A minibinder at the strand edge of a DUF3775 protein

The starting design was a minibinder of 73 residues that laid its first strand alongside a strand of its target, a DUF3775 domain-containing protein from Legionellaceae. Every structure and binding effect described here was computed, and none was measured.

The target sequence: MLNIEPHKIRDILNQIKCFQEKEDEYPKLTCEKDSLYVLSDPWYQSVLNKINTLPPDQQATLVALLYLGHGDFKKSEWTEAFAIAHDQLTNHIGQYLLSQPKVINYIENGLKILGFTN

The starting binder: GIHDYKIKVEGKGASVEELEERARAIAERFLRENPSLPPAGGELNTEDNFIIFHAEPLDDEGLLRVTAILSIN

This is the structural model for those sequences.
Amino acid sequence: MLNIEPHKIRDILNQIKCFQEKEDEYPKLTCEKDSLYVLSDPWYQSVLNKINTLPPDQQATLVALLYLGHGDFKKSEWTEAFAIAHDQLTNHIGQYLLSQPKVINYIENGLKILGFTN
Amino acid sequence: GIHDYKIKVEGKGASVEELEERARAIAERFLRENPSLPPAGGELNTEDNFIIFHAEPLDDEGLLRVTAILSIN
């Protein structure tokens, strides 16, 4: 049993999806090839705050799911993945997760590996 | 933070480290050009002002992208 309900995790992933779907609409502030965008929109701020206000143990679960879904750990190594994720927590886990374009895919894959297929 | 920005840099044949340094240079130039954003003398890598990087391949021919989030409080 995860220390955060799978439905709560999926709600967070849906909010990340909404943010990512809006990202292409942000105006660029820099040159053609390299870009700088403002991330002040309500979708970003809402999901950032939701992640960053989770209890640390639940933040560590999200990060460990990311590690598992990325392939850094096997299912049998879940306790190690969680311990490492917990040891590496910072005050900016939301930004860490949201910097990763494939974060939804990785966390969904982590849930699937653990047997949470919904 | 209150003032978050996303930076994207791409390069073919560039290392992750080279692209991260390019993204950091963009962030640092942006801060110099906007001195009202961070506190005077502020540095990135603090609890309140930081930059985080993520690298990903975009193709199988050596094109990489680095995405950074610059967070200013």

Binder residues D4, K6 and K8 made backbone hydrogen bonds to target L39, Y37 and S35, respectively. On one side of this pairing, the binder's first helix covered target D34 and L36. On the other, its second and third strands rested against the target's stretch from H92 to P101. Each mutant was built on the best design so far, the incumbent, and compared with it.

The first mutant carried K8→H. Besides pairing with target S35, this first-strand lysine leaned against target Y37. The prediction was that, with this swap, the binder would bind about equally well. Histidine kept both contacts, which suggested that the lysine's charge mattered little here. The starting design stayed.

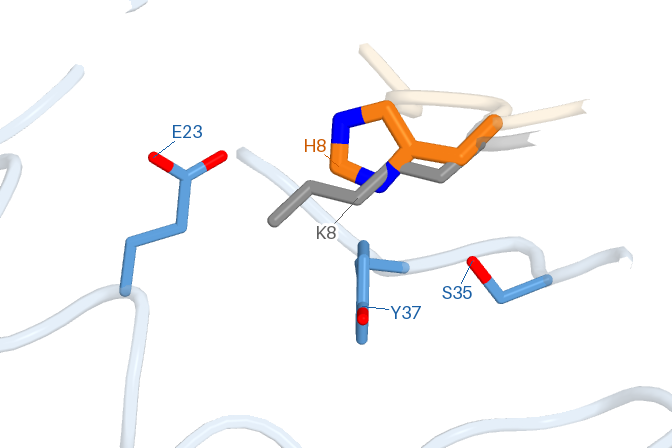
The K8→H swap near target E23, S35 and Y37, with the old side chain in gray, the new one in orange and target residues in blue. These views use one predicted model apiece and draw its polar contacts as dashes; only those that persist from model to model count as bonds in the text.

Next came E10→H/F50→Q/S71→Q. Binder E10 only grazed target D34, F50 on the second strand lay against target H92 and Q95, and S71 on the third hydrogen-bonded to that same Q95. The consequence for predicted binding was a large loss, and the mutant was dropped. No reliable bound arrangement emerged. Removing the aromatic ring may have hurt, but the three swaps could not be separated.

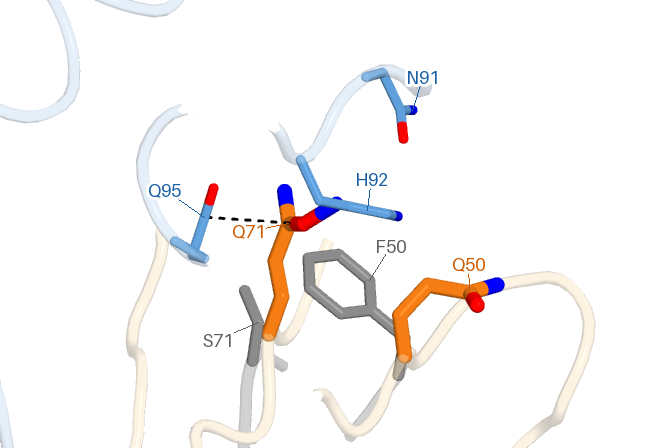
S71→Q and F50→Q, with target N91, H92 and Q95.

E10→L/F30→Y/F50→P revisited two of those positions and added F30, a first-helix residue touching target L36. When these swaps were introduced, the modelled complex was about as tight as before, so they were not kept. Y30 still met target L36, L10 brushed target K33 and D34, and P50 held target H92 but lost Q95. Binder S71 gained a hydrogen bond to target H92, while binder Y5 slipped off target L36 and Y37. Gains and losses may have cancelled.

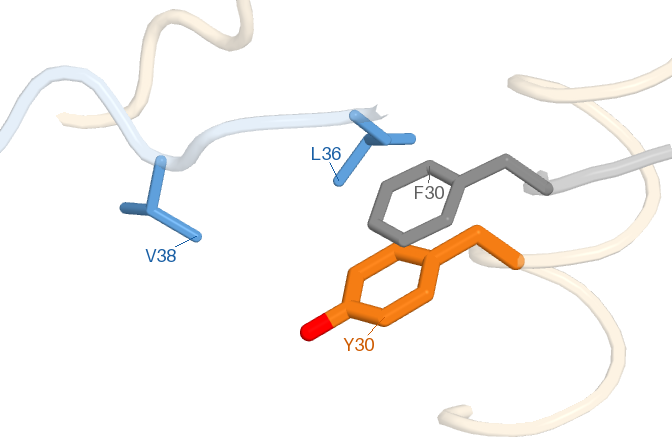
F30→Y beside target L36 and V38.

D4→Q changed the start of the paired strand, where the aspartate nestled against target L39 and Y44 and hydrogen-bonded to target Y44 and Q95. The computed outlook for binding was strongly negative, and the swap was discarded. The binder could no longer be placed with confidence. Glutamine is longer and uncharged, so the site probably depended on a short carboxylate accepting hydrogen bonds at just that distance.

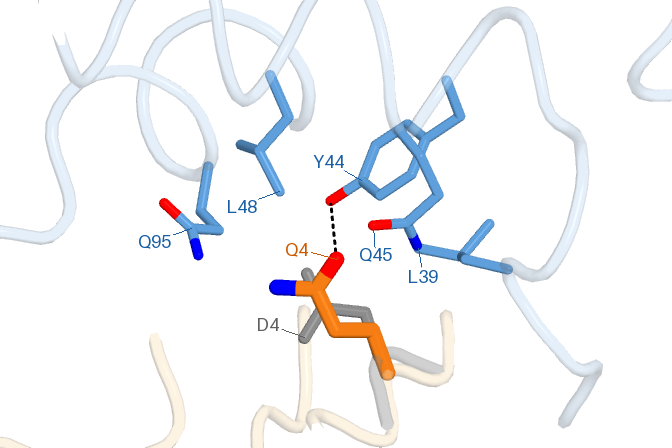
D4→Q among target L39, Y44, Q45, L48 and Q95.

In Y5→R/K6→E/I52→T, the original Y5 lay along target L36, Y37 and V38. K6 touched target Y37 and L39 and formed a salt bridge with target E23, while I52 sat against target Q95 and Y96. In the model, these swaps appeared to leave the binder far worse at binding, with no trustworthy pose, and they were set aside. Putting a glutamate near target E23 plausibly turned attraction into repulsion, though the other swaps also gave up nonpolar surface.

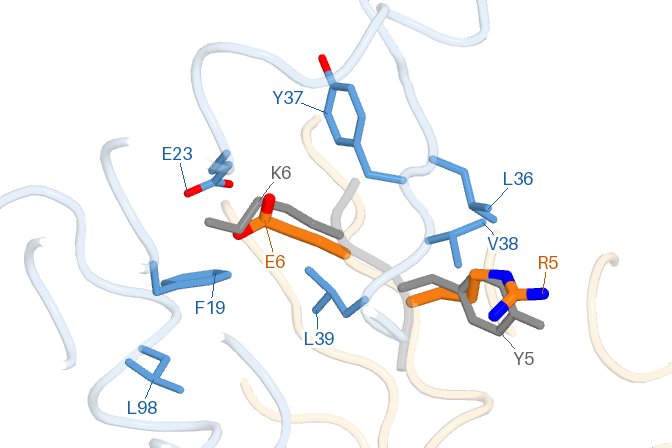
K6→E and Y5→R, with target E23 and the stretch from L36 to L39.

K8→H/F30→Y combined two swaps seen earlier, at the lysine beside target Y37 and the phenylalanine on target L36. Once both were made, the predicted interaction was strengthened, and this mutant became the incumbent. H8 added a hydrogen bond to target Y37, Y30 reached target L29 as well as L36, and binder K6 gained a hydrogen bond to the backbone of target L98. Since histidine alone had been neutral, the tyrosine probably contributed, though perhaps only in its company.

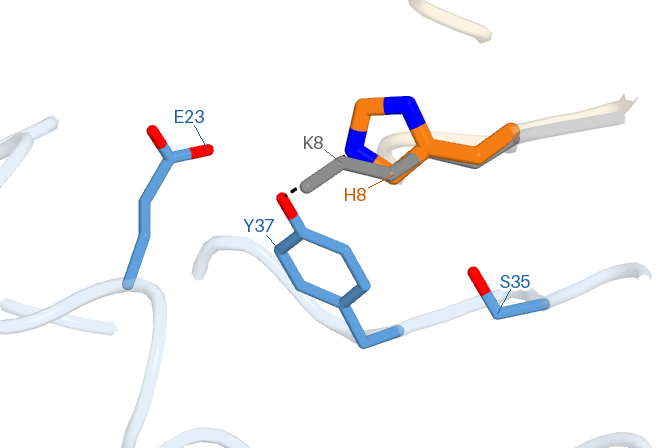
K8→H, with target E23, S35 and Y37.

Y5→V shortened the first-strand residue lying along target L36, Y37 and V38. With valine there, the binder was expected to bind better, and the swap was carried forward. V5 touched only target L36, and binder Y30 lost target L29, but binder E10 settled against target K33 and binder S71 hydrogen-bonded to target Q95. Valine favors strand geometry, so it may have steadied the pairing despite covering less of the target.

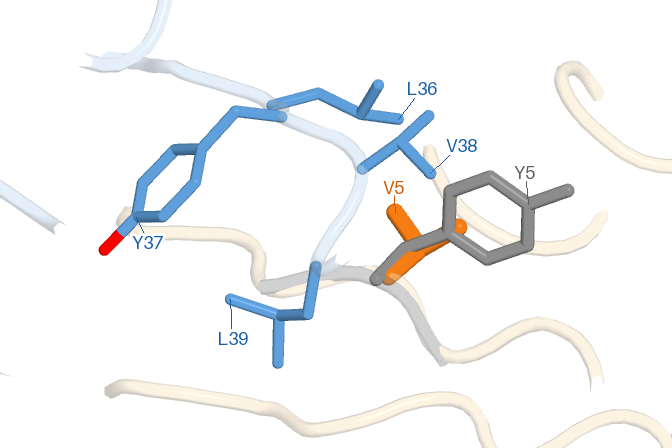
Y5→V next to target L36, Y37, V38 and L39.

E10→Y/I52→L/T67→I altered each of the three strands. E10 had been touching target K33, I52 target Q95 and Y96, and T67 target S99. Their joint effect was an improvement in predicted binding, and all three entered the incumbent. Y10 lay against target E32 and K33 and made a backbone hydrogen bond to target D34. L52 kept the isoleucine's partners, and I67 shifted onto target P101. Binder H8 traded its hydrogen bond to target Y37 for contact with target L29, and binder L63 met target E32. Better coverage of the target's loops was a likely reason, with no single swap isolated.

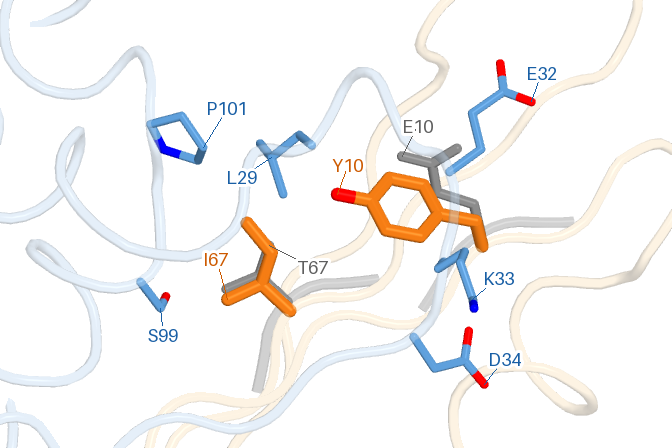
E10→Y and T67→I, with target L29, E32, K33, D34, S99 and P101.

Y30→L/H54→Q/R65→K followed. Y30 rested on target L36, H54 on the second strand met target S99 and Q100, and R65 on the third only skimmed target L29 and P101. When these went in, the complex was predicted to be far weaker, and the incumbent stood. There was no dependable structure to inspect. The loss of either ring seemed a likelier cause than the mild change at position 65.

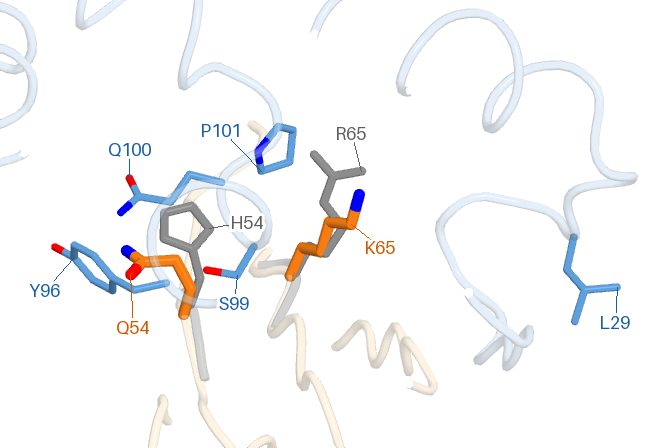
H54→Q and R65→K near target L29, Y96, S99, Q100 and P101.

V5→W/K6→V/R22→W replaced the valine on target L36, the lysine bridging to target E23, and a first-helix arginine bridging to target D34. The predicted outlook was very poor, and the mutant was rejected. It found no convincing placement on the target. Neither salt bridge could survive these swaps, and the bulky tryptophans may also have crowded the interface.

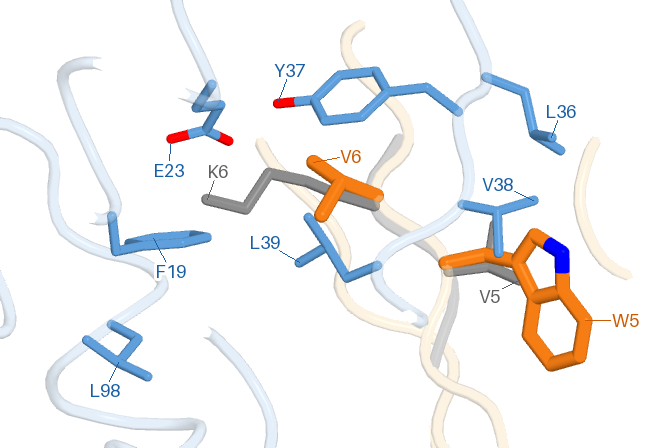
K6→V and V5→W, with target F19, E23, L36 to L39, and L98.

K6→R changed only the lysine that reached target E23, Y37, L39 and the backbone of L98. In the model, arginine left the binder about as good at binding as before, and lysine was retained. R6 preserved those contacts and added a hydrogen bond to target Y37, while binder G1 lost its bond to target Q45. Either long, positive side chain apparently suited this site.

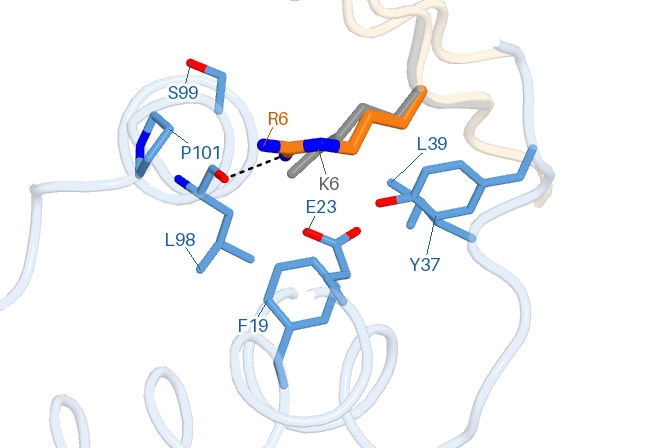
K6→R among target residues including E23, Y37, L39 and L98.

G1→S/I2→M/P38→F concerned the binder's loops. The G1 backbone hydrogen-bonded to target Q45, I2 scarcely reached that residue, and P38 had no lasting target contact. Once these swaps were made, the computed interaction grew stronger, and the mutant took over as incumbent. M2 lay against target Y44 and L48, while neither S1 nor F38 held a contact. Binder E47 engaged target N91 more fully, although binder L63 lost target E32 and binder S71 lost its bond to target Q95. A flexible methionine finding a nonpolar patch on the target's helix was the most direct explanation, but it was not tested alone.

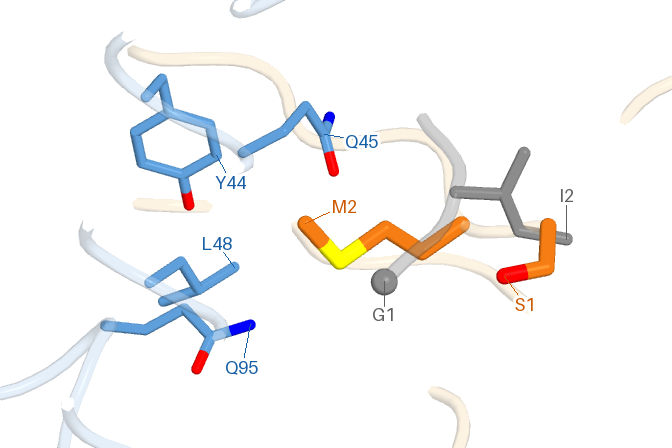
I2→M and G1→S, with target Y44, Q45, L48 and Q95.

V9→P replaced a first-strand valine that sat against target D34. With proline there, the binder was predicted to bind worse, so valine stayed. P9 hardly reached target D34. Binder Y10 picked up target C31, but binder K6 lost its bond to target L98 and binder E47 loosened against target N91. Proline restricts the backbone and lacks an amide hydrogen, so it probably distorted the strand.

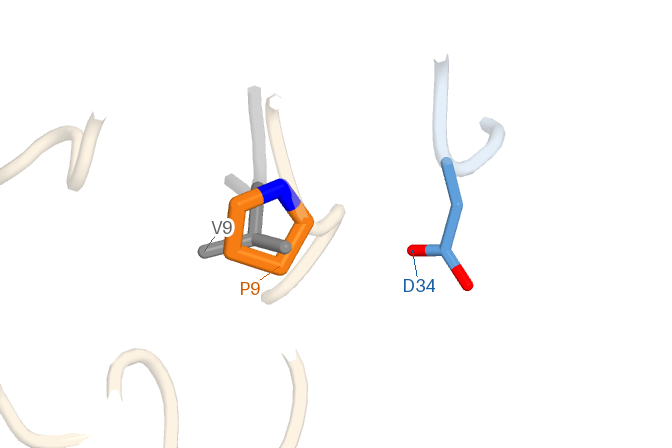
V9→P beside target D34.

V9→T/E47→S/F50→Y changed that valine again, along with the loop glutamate hydrogen-bonded to target N91 and the phenylalanine on target H92 and Q95. The result was a steep fall in predicted binding, and nothing was kept. T9 still met target D34, but S47 had no stable partner and Y50 held only target H92. Binder K6 also lost its packing against target Y37. Releasing target N91 may have mattered most, since position 50 had lost target Q95 before in a mutant that came out level.

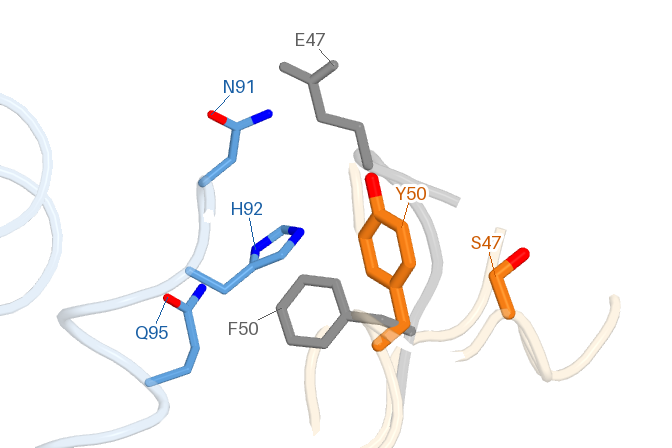
F50→Y and E47→S, with target N91, H92 and Q95.

K6→W/I7→L exchanged the lysine paired with target E23 and its neighbor on target L36. When the pair was introduced, the modelled complex was weaker, and the incumbent remained. L7 kept target L36. W6 spread across target F19, Y37, L39, Y44, L98 and S99 and hydrogen-bonded to that Y44, but the salt bridge was gone. Binder M2, D4 and Y10 also lost packing against target L48, L39 and E32, respectively. The broad ring apparently could not repay the lost charge and the disturbance around it.

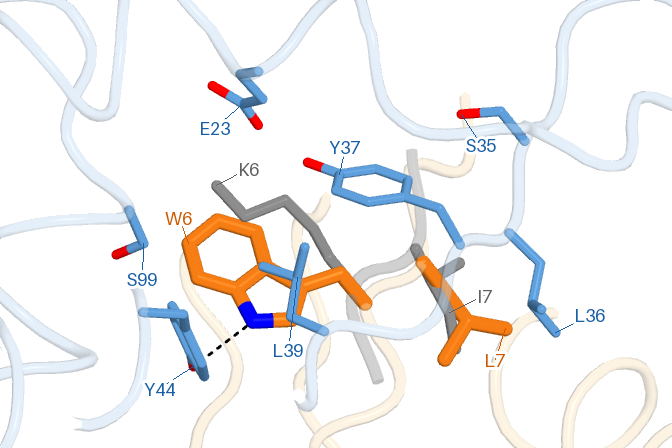
K6→W and I7→L among target residues including E23, L36, Y37, L39 and Y44.

M2→V/Y30→F/L52→A involved the methionine on target Y44 and L48, the tyrosine on target L36, and the leucine on target Q95 and Y96. The computed outlook for binding was much worse, and the swaps were abandoned. V2 merely grazed target Q45, A52 lost target Y96, and binder E47 gave up part of its hold on target N91. F30 touched target L29, L36 and V38, so the shortened side chains at positions 2 and 52 were the likelier culprits.

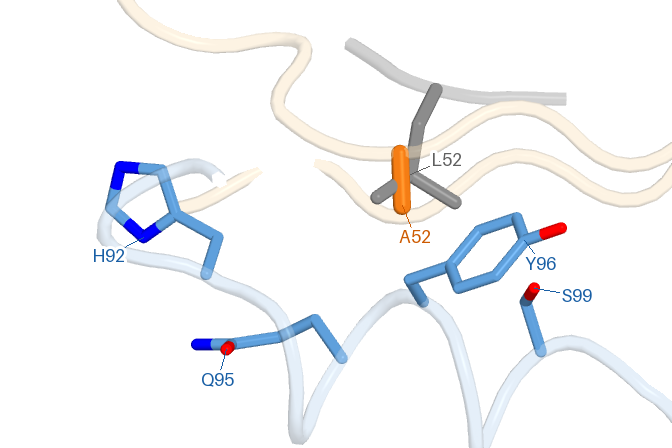
L52→A, with target H92, Q95, Y96 and S99.

K6→Y/V9→K took the lysine away from target E23 and put one in place of the valine beside target D34. In the model, this left the binder far worse at binding, and it was not adopted. Y6 contacted target Y37, L39, Y44 and S99 but not E23. K9 formed a salt bridge with target D34, while binder R22 lost its own, and binder D4 lost its hydrogen bond to target Q95. The new charge pair seemed only to displace an existing one, leaving the other losses uncompensated.

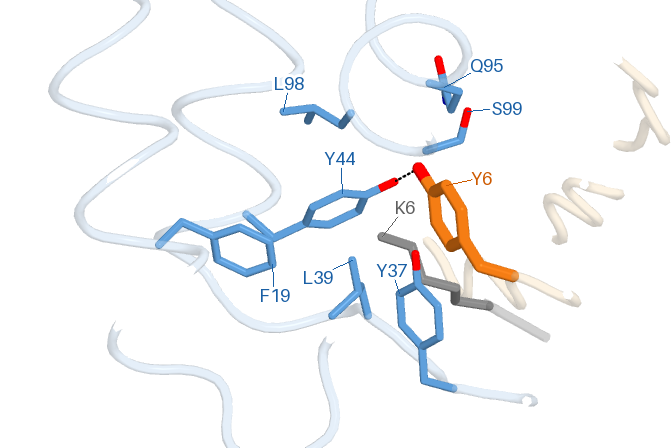
K6→Y near target F19, Y37, L39, Y44, Q95, L98 and S99.

Y30→A/S71→G trimmed the tyrosine on target L36 and a serine that by then only brushed target Q95. Once these swaps were made, the predicted interaction was undermined, and the incumbent held. A30 scarcely reached target L36, and G71 had no persistent contact. Binder M2 also left target L48, and binder E47 loosened at target N91. Uncovering target L36 probably hurt, and glycine may have made the third strand less stable.

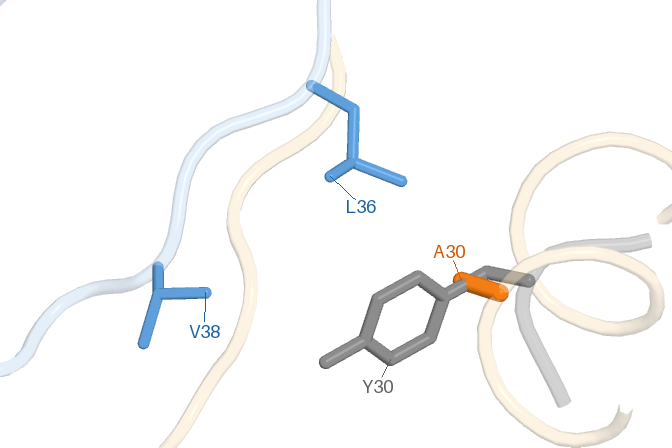
Y30→A beside target L36 and V38.

The best design overall was therefore the one carrying G1→S/I2→M/Y5→V/K8→H/E10→Y/F30→Y/P38→F/I52→L/T67→I. It was predicted to bind far better than the starting design, and its interface was modelled with confidence.

Its sequence: SMHDVKIHVYGKGASVEELEERARAIAERYLRENPSLFPAGGELNTEDNFILFHAEPLDDEGLLRVIAILSIN

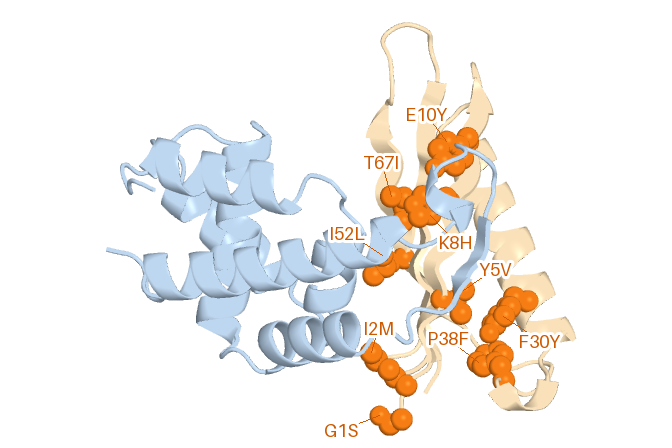
The whole final complex, with the target in pale blue, the binder in pale orange and the side chains that differ from the start as orange spheres.

What the predictions favored, above all, was a regular first strand paired with target S35 to L39. That strand wanted aspartate at position 4 for target Y44 and Q95, a compact valine at position 5, and lysine or arginine at position 6 for target E23. Target D34 was well served by binder V9 and R22, and target L36 by binder I7 and an aromatic ring at position 30, with tyrosine there succeeding alongside binder H8.

Around that core, where the evidence came from combined swaps, the predictions favored methionine at binder position 2 for target Y44 and L48, tyrosine at 10 for the target's E32 to D34 loop, and glutamate at 47 for target N91. Binder F50, L52, H54 and I67 supplied rings and nonpolar bulk over target H92 to P101. The things to avoid were glutamine at position 4, proline at position 9, loss of the positive charge at position 6, and smaller side chains in these surrounding patches. Extra contacts were no gain in the predictions when they came at the cost of an existing salt bridge.